# A nanobody against a Rib/alpha-like domain

The target was a Rib/alpha-like domain-containing protein from Staphylococcus simulans.

Target sequence: MKYDPKAGEITKHFGEKATPDEVKSKVTVPGYPENSQPYTVTVDEAKIPDGQTPGEVEVPATVTYPDKTTDVVNVKVTTGPKDSDTYEPTTGEIKKHTVHLQLKKK

Starting nanobody, numbered sequentially along the chain: QVQLVESGGGLVRTGGSLRLSCAASGSILSSYIMKWYRQAPGLQREWIATIYPGVQRDYASSVEGRFTGSRENEETVYLYLNNLEPEDTAVYYCEVFDPDNGRSYWGQGTQVTVSS

Predicted complex (target, then binder):
Amino acid sequence: MKYDPKAGEITKHFGEKATPDEVKSKVTVPGYPENSQPYTVTVDEAKIPDGQTPGEVEVPATVTYPDKTTDVVNVKVTTGPKDSDTYEPTTGEIKKHTVHLQLKKK
Amino acid sequence: QVQLVESGGGLVRTGGSLRLSCAASGSILSSYIMKWYRQAPGLQREWIATIYPGVQRDYASSVEGRFTGSRENEETVYLYLNNLEPEDTAVYYCEVFDPDNGRSYWGQGTQVTVSS
């Protein structure tokens, strides 16, 4: 039976960096037997975004099975916008697009 | 808040086995990452096992093949120690990490002593 690993997503505030353990925790292998020898997951910490650049980054995670074959999945890690880019001090105005997007995300 | 208490340590002869428990005062959600560490006298604390959601497990090379971590339920995590050697003598600690909130919870440790 061929396994098809799945990757979840991670969302961080600006300035926050995910750990390798957090990235690994988002990788699952549906249908993998609980009583079998487990697969392992490896992640290059250097590829995890440092939290200083808003946006999405795909972080590759390698699943290695007991027979030494591998699969690669990408965990999407999103860094949120800076607070200064979300709200601007203006004379009584609200930036509708920025405020609207924040409200919809909550 | 989650408070953790380790237990199951004790004195065992070389080649023996023990089961350590990490009991929580609150729920250990299936999304939490659970880890085991040990600290031998005069040494730095050493990571030995990580129990991820699902079946994913990582072990330090010094214990791989001999130690097995598992989740029992939402309140208890086990570490099975087999084929123990005197070098395994240490205080064993569990850590539970909530990856969504970035919070860690630690126990106070349980002593394992392996006699020759």

The structures and outcomes that follow came from a structural model and, however plausible, remain unverified predictions.

## CDR1 and CDR2

We began with two substitutions, K to R at position 35 and R to K at position 57. With both in place, the binder was predicted to match the starting design, which we kept. Arginine preserved the salt bridge to the target's D21, suggesting that either positive side chain could serve. Position 57, which had only grazed the target, lost steady contact.

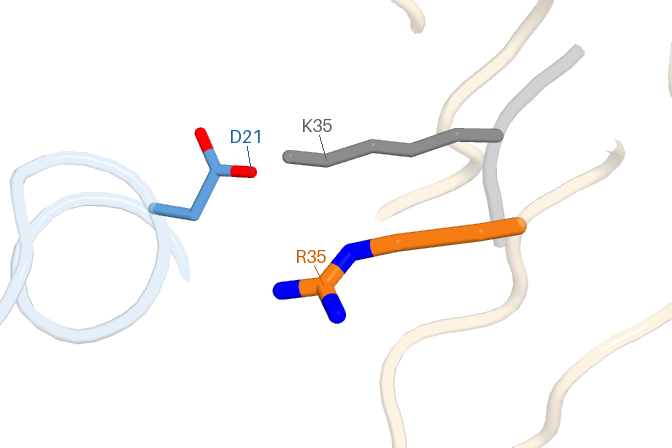
K to R at position 35 beside the target's D21, with the old side chain gray, the new one orange and target residues blue. Here and below, any dashes link polar atoms that lie close in one sampled model; the text follows the consensus of the predictions, so the two can differ.

Next came V to A at position 55, and the binder was predicted to bind more readily. Alanine kept valine's contacts with the target's Y32, E34 and Y39, while the binder's R57 and R71 gained hydrogen bonds to the target's E34 and N35. Perhaps the smaller side chain let the loop settle closer. We carried A55 forward.

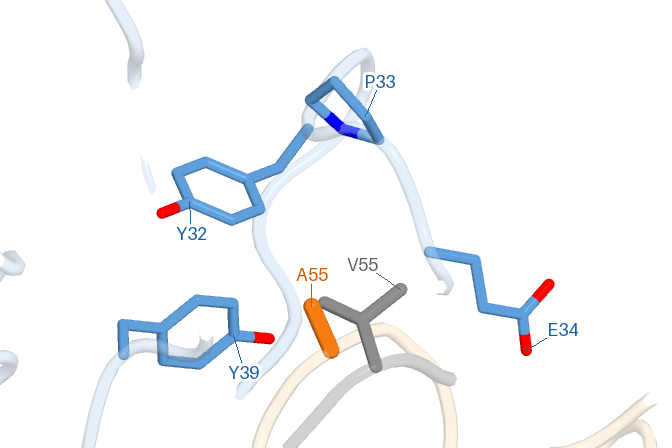
V to A at position 55, with the target's Y32, P33, E34 and Y39.

Under R to M at position 57, predicted affinity fell. Arginine had been hydrogen bonding to the target's E34 backbone and N35, and resting against P38. Methionine lacks those hydrogen-bond donors, which may explain why the model could not place this variant reliably.

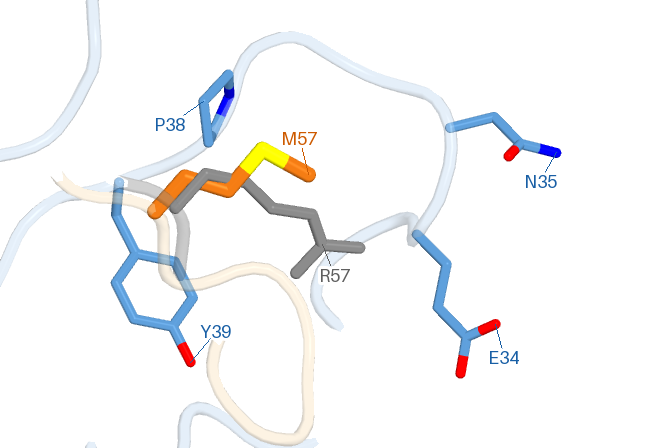
R to M at position 57, with the target's E34, N35, P38 and Y39.

With Y to D at position 52, the binder fell far below the best design so far in the prediction, and its placement was uncertain. Tyrosine had covered the target's helical residues D21, K24 and S25, hydrogen bonding to D21. Aspartate removed the ring and probably put like charges together.

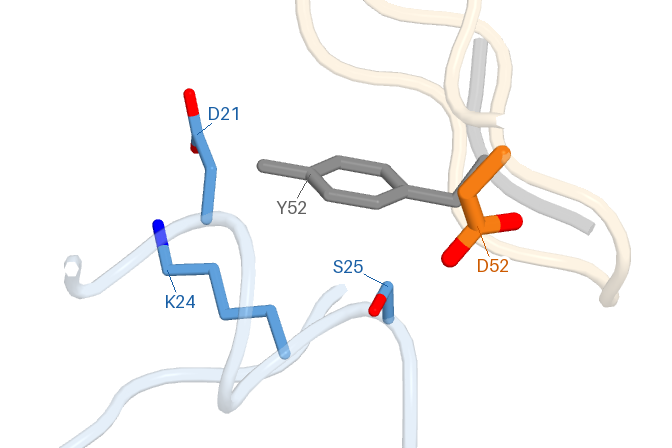
Y to D at position 52, overlaid on the earlier pose, with the target's D21, K24 and S25.

We then tried G to L at position 54, and the binder was predicted to bind far less readily. Glycine had just brushed the target's E34, and leucine gave no dependable complex. The loop may need glycine's small size or backbone freedom.

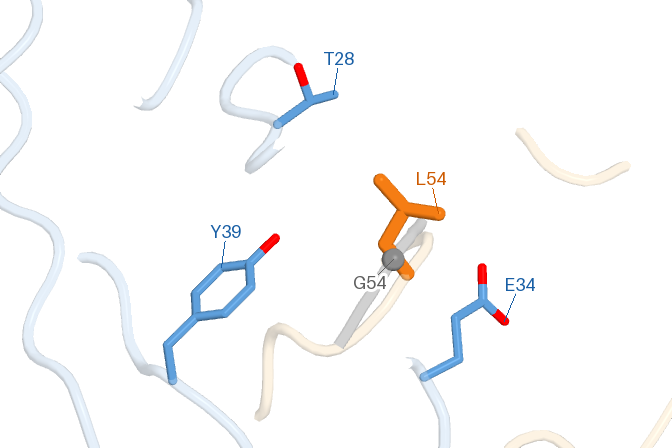
G to L at position 54, with the target's T28, E34 and Y39.

## CDR2 and CDR3

Under R to E at position 57 together with D to G at position 100, computed affinity dropped steeply, leaving no trustworthy pose. The first reversed a charge near the target's E34, and the second removed a salt bridge partner for its K26. Either could have been responsible.

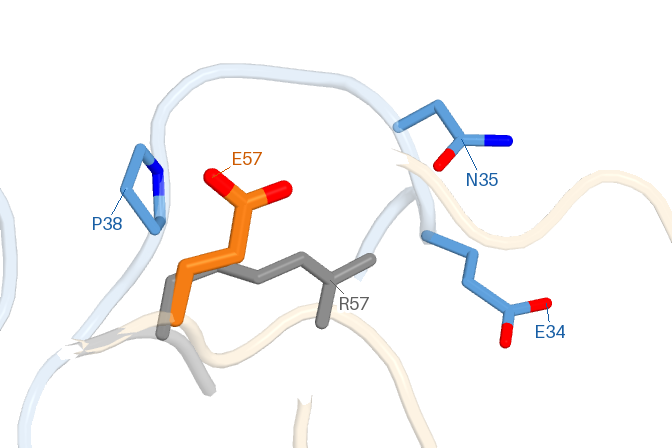
R to E at position 57, overlaid on the earlier pose, with the target's E34, N35 and P38.

With F to D at position 97, the modelled binder did far worse than the best design so far and could not be positioned with confidence. Phenylalanine had lain against the target's E22, so aspartate likely traded a packing surface for repulsion.

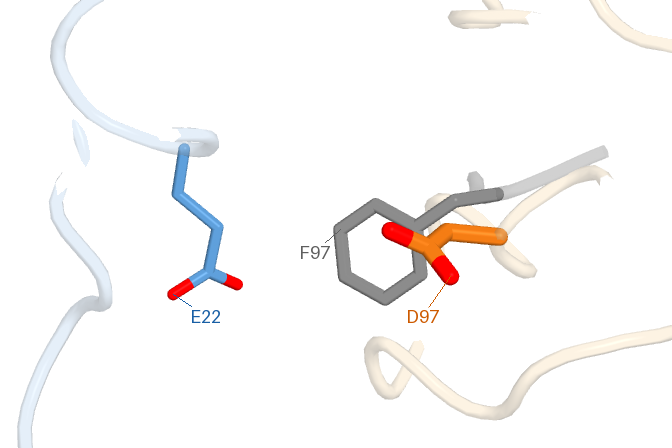
F to D at position 97, overlaid on the earlier pose, with the target's E22.

The next step was Y to S at position 52, and predicted binding weakened, with no reliable pose. Serine has a hydroxyl too, but is presumably too short to cover the target's D21, K24 and S25 as tyrosine had.

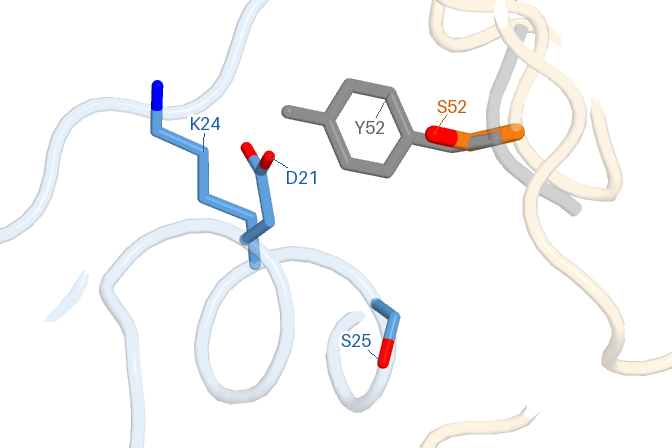
Y to S at position 52, overlaid on the earlier pose, with the target's D21, K24 and S25.

Under Y to F at position 52 together with F to H at position 97, predicted affinity rose sharply. Phenylalanine still covered the target's D21, K24 and S25, without the hydrogen bond. Histidine kept the contact with the target's E22 and added a hydrogen bond to it.

Elsewhere, the backbone of the binder's P99 gained a hydrogen bond to the target's K12, although the binder's R71 lost its bond to N35 and its D58 came close to the like-charged D21. We could not divide the credit between the substitutions, and both went forward.

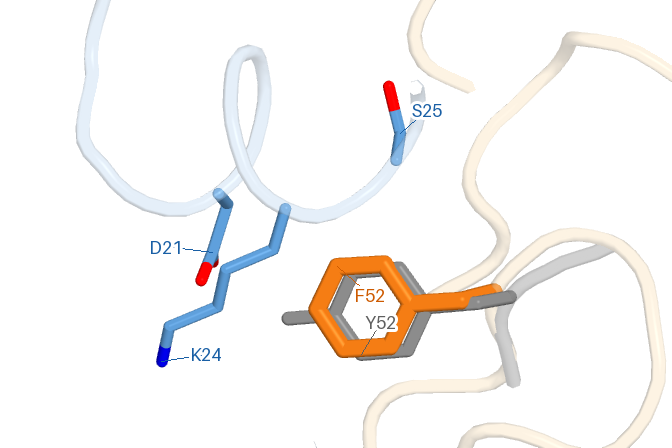
Y to F at position 52, with the target's D21, K24 and S25.

With A to E at position 55 and P to I at position 99, the binder was predicted to trail the best design so far by a wide margin, and its pose was unresolved. Glutamate may have been repelled by the target's E34, where alanine had fitted. Proline had contacted the target's K12 and E22, so its loss could also have mattered.

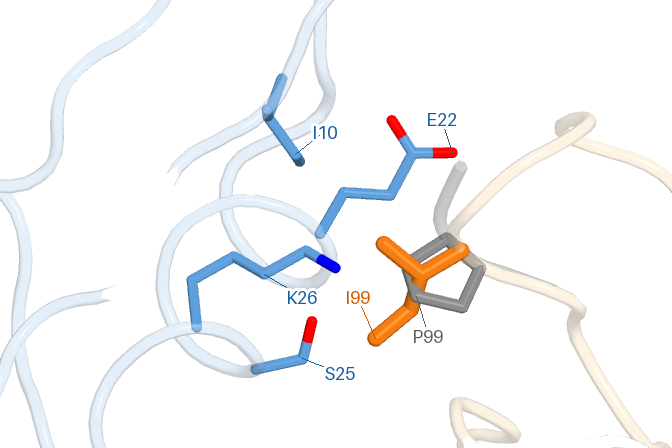
P to I at position 99, overlaid on the earlier pose, with the target's I10, E22, S25 and K26.

## CDR2 against the target's helix and strand

We tried G to I at position 54, and the binder was expected to bind much less readily. Isoleucine pressed against the target's Y39, which glycine had only skimmed. But the binder's Q56 left Y39 and moved its hydrogen bond from the target's K24 backbone to that of V41, while R57 left the target's P38. The added bulk seemed to displace its neighbours.

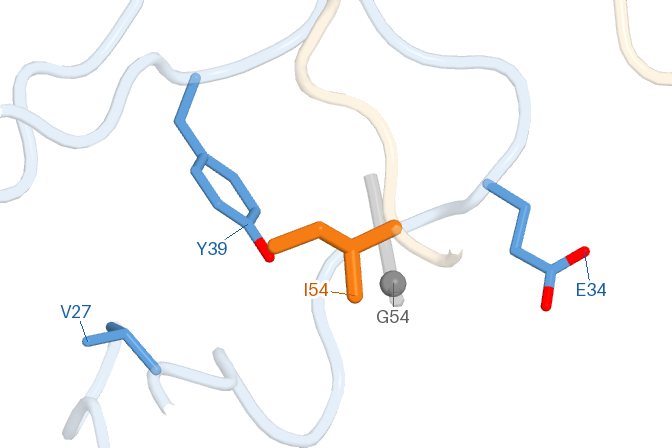
G to I at position 54, with the target's V27, E34 and Y39.

Under F to N at position 52, predicted affinity fell a long way and no convincing complex emerged. A small polar amide apparently could not replace the ring lying across the target's D21, K24 and S25.

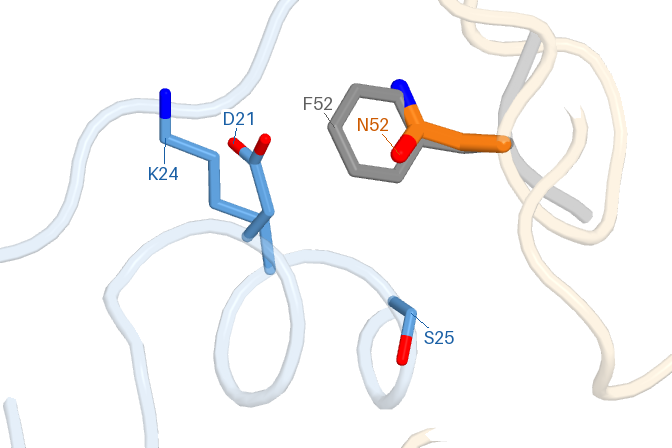
F to N at position 52, overlaid on the earlier pose, with the target's D21, K24 and S25.

With Q to R at position 56, the binder performed far below the best design so far in the model. Arginine still touched the target's Y39 and V41, but lost glutamine's hydrogen bond to the K24 backbone. The binder's A55 and R57 also shed contacts, suggesting that the longer side chain unseated the loop.

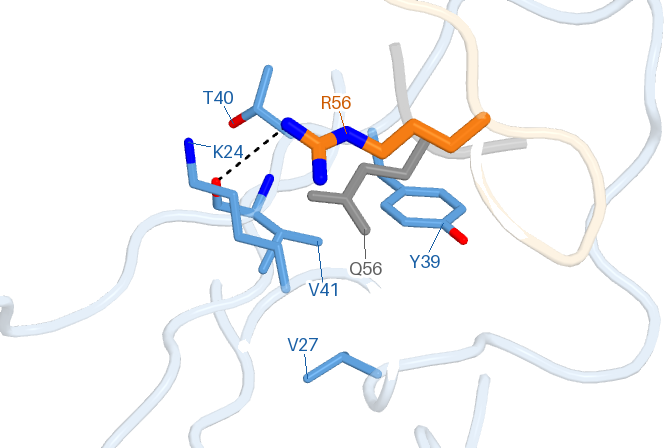
Q to R at position 56, with the target's K24, V27, Y39, T40 and V41.

Then came F to W at position 52, and predicted binding was much weaker, with the pose in doubt. Being aromatic was not enough: the double ring may have been too large for phenylalanine's place against the target's helix.

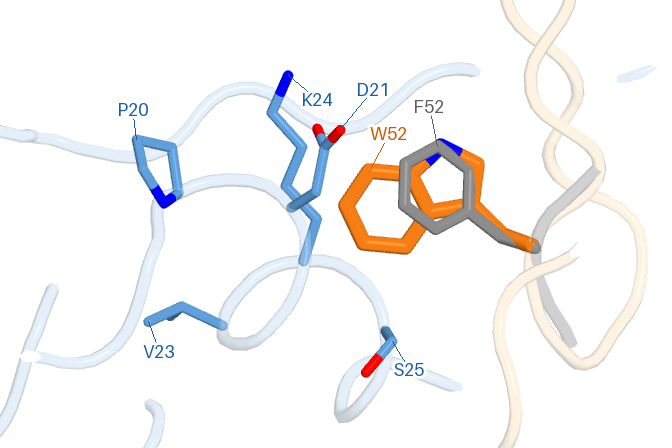
F to W at position 52, overlaid on the earlier pose, with the target's P20, D21, V23, K24 and S25.

Under F to I at position 52, computed affinity declined. Isoleucine held the target's S25 but gave up D21 and K24. New contacts from the binder's I33, Q56 and P99 did not compensate, so a flat ring seemed to offer more than hydrophobicity alone.

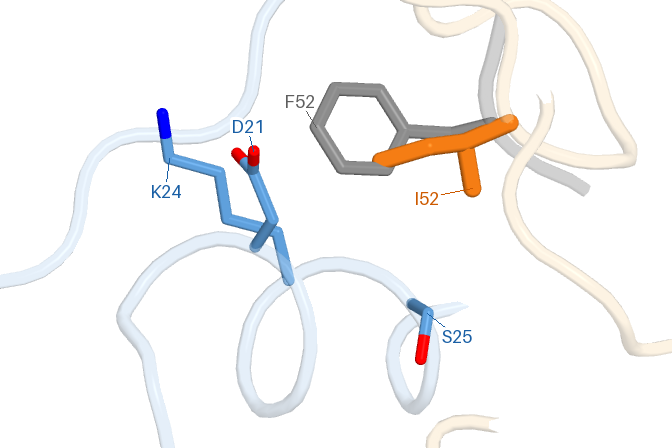
F to I at position 52, with the target's D21, K24 and S25.

## Around the target's D21 and S25

With P to N at position 53, the binder was predicted to roughly equal the best design so far, and we kept proline. Asparagine left the target's S25 and only grazed Y39, while the binder's I33 picked up the target's E22. Proline's contact appeared dispensable.

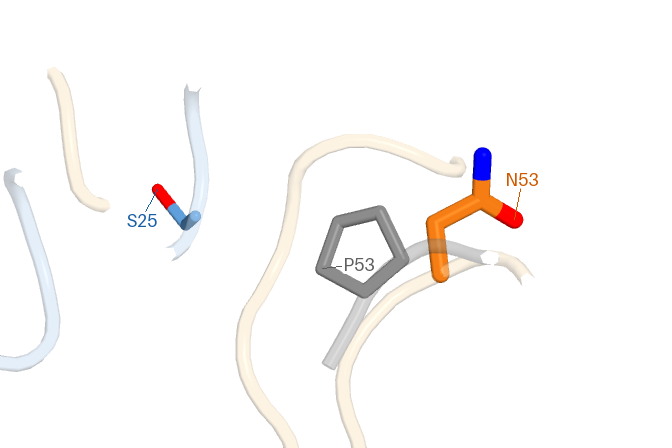
P to N at position 53, with the target's S25.

We tried I to F at position 33, and the binder was expected to bind about as before. The ring added the target's E22 to the D21 and S25 contacts. The binder's R57 and R71 gained polar contacts in the target's E34 and N35 loop, while P53 lost the target's S25. The contacts did not explain the lack of gain, and isoleucine stayed.

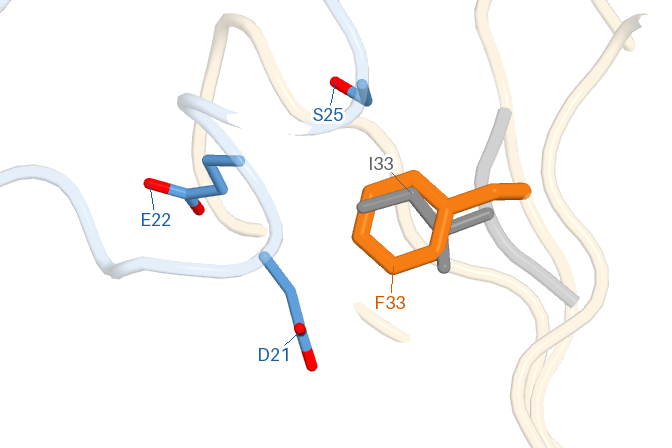
I to F at position 33, with the target's D21, E22 and S25.

Under T to I at position 50, predicted affinity hardly moved, so threonine stayed. Both residues made only marginal contact with the target's D21. The binder's D58 lost its salt bridge to the target's K24 but also moved away from D21, and these effects may have cancelled.

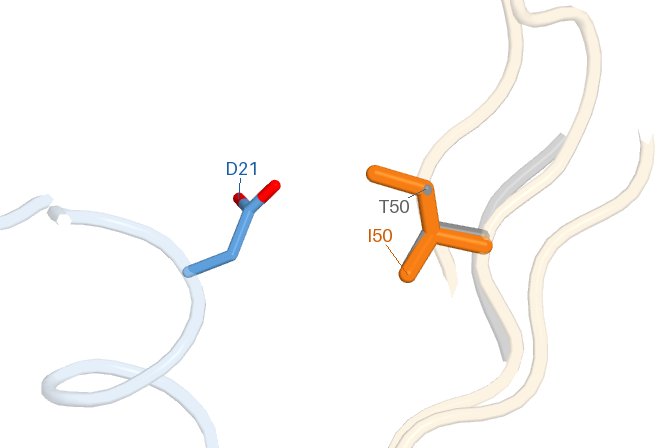
T to I at position 50, with the target's D21.

With G to D at position 54 and P to I at position 99, the binder was predicted to fall well short of the best design so far. Aspartate hydrogen bonded to the target's Y39, and isoleucine kept proline's contacts while adding the target's S25. However, the binder's P53 lost S25 and its D100 lost the salt bridge to the target's K26. The drop fitted the earlier results at position 54, though neither substitution was tested alone.

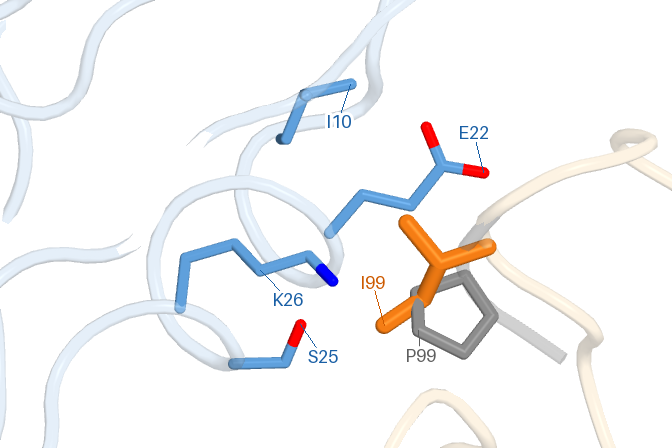
P to I at position 99, with the target's I10, E22, S25 and K26.

## The whole interface

The best design overall carried V to A at position 55, Y to F at position 52 and F to H at position 97. It was predicted to bind far better than the start, with a confidently modelled interface.

Its sequence was: QVQLVESGGGLVRTGGSLRLSCAASGSILSSYIMKWYRQAPGLQREWIATIFPGAQRDYASSVEGRFTGSRENEETVYLYLNNLEPEDTAVYYCEVHDPDNGRSYWGQGTQVTVSS

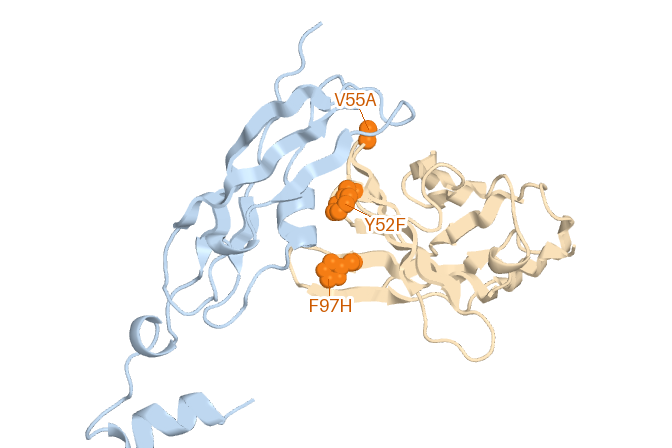
The final complex, with the target pale blue, the binder pale orange and the changed side chains as orange spheres.

So what did this target want? Along its helix, the predictions favored a single aromatic ring at binder position 52, across D21, K24 and S25, and a ring at 97 against E22. Phenylalanine and histidine made the best pair tried. Around them, the binder's K35, D58 and D100 formed salt bridges to the target's D21, K24 and K26, and its P99 and D100 hydrogen bonded through their backbones to the target's K12.

Near the target's Y39, the predictions favored a compact CDR2: glycine at 54, alanine at 55, glutamine at 56 to reach the target's K24 backbone, and arginine at 57. Binder positions 33, 35, 50 and 53 tolerated the alternatives tried.

The predictions argued against bulk at 54, arginine at 56, smaller or larger replacements for the single ring at 52, and new acidic side chains facing the target's D21, E22 or, less certainly, E34.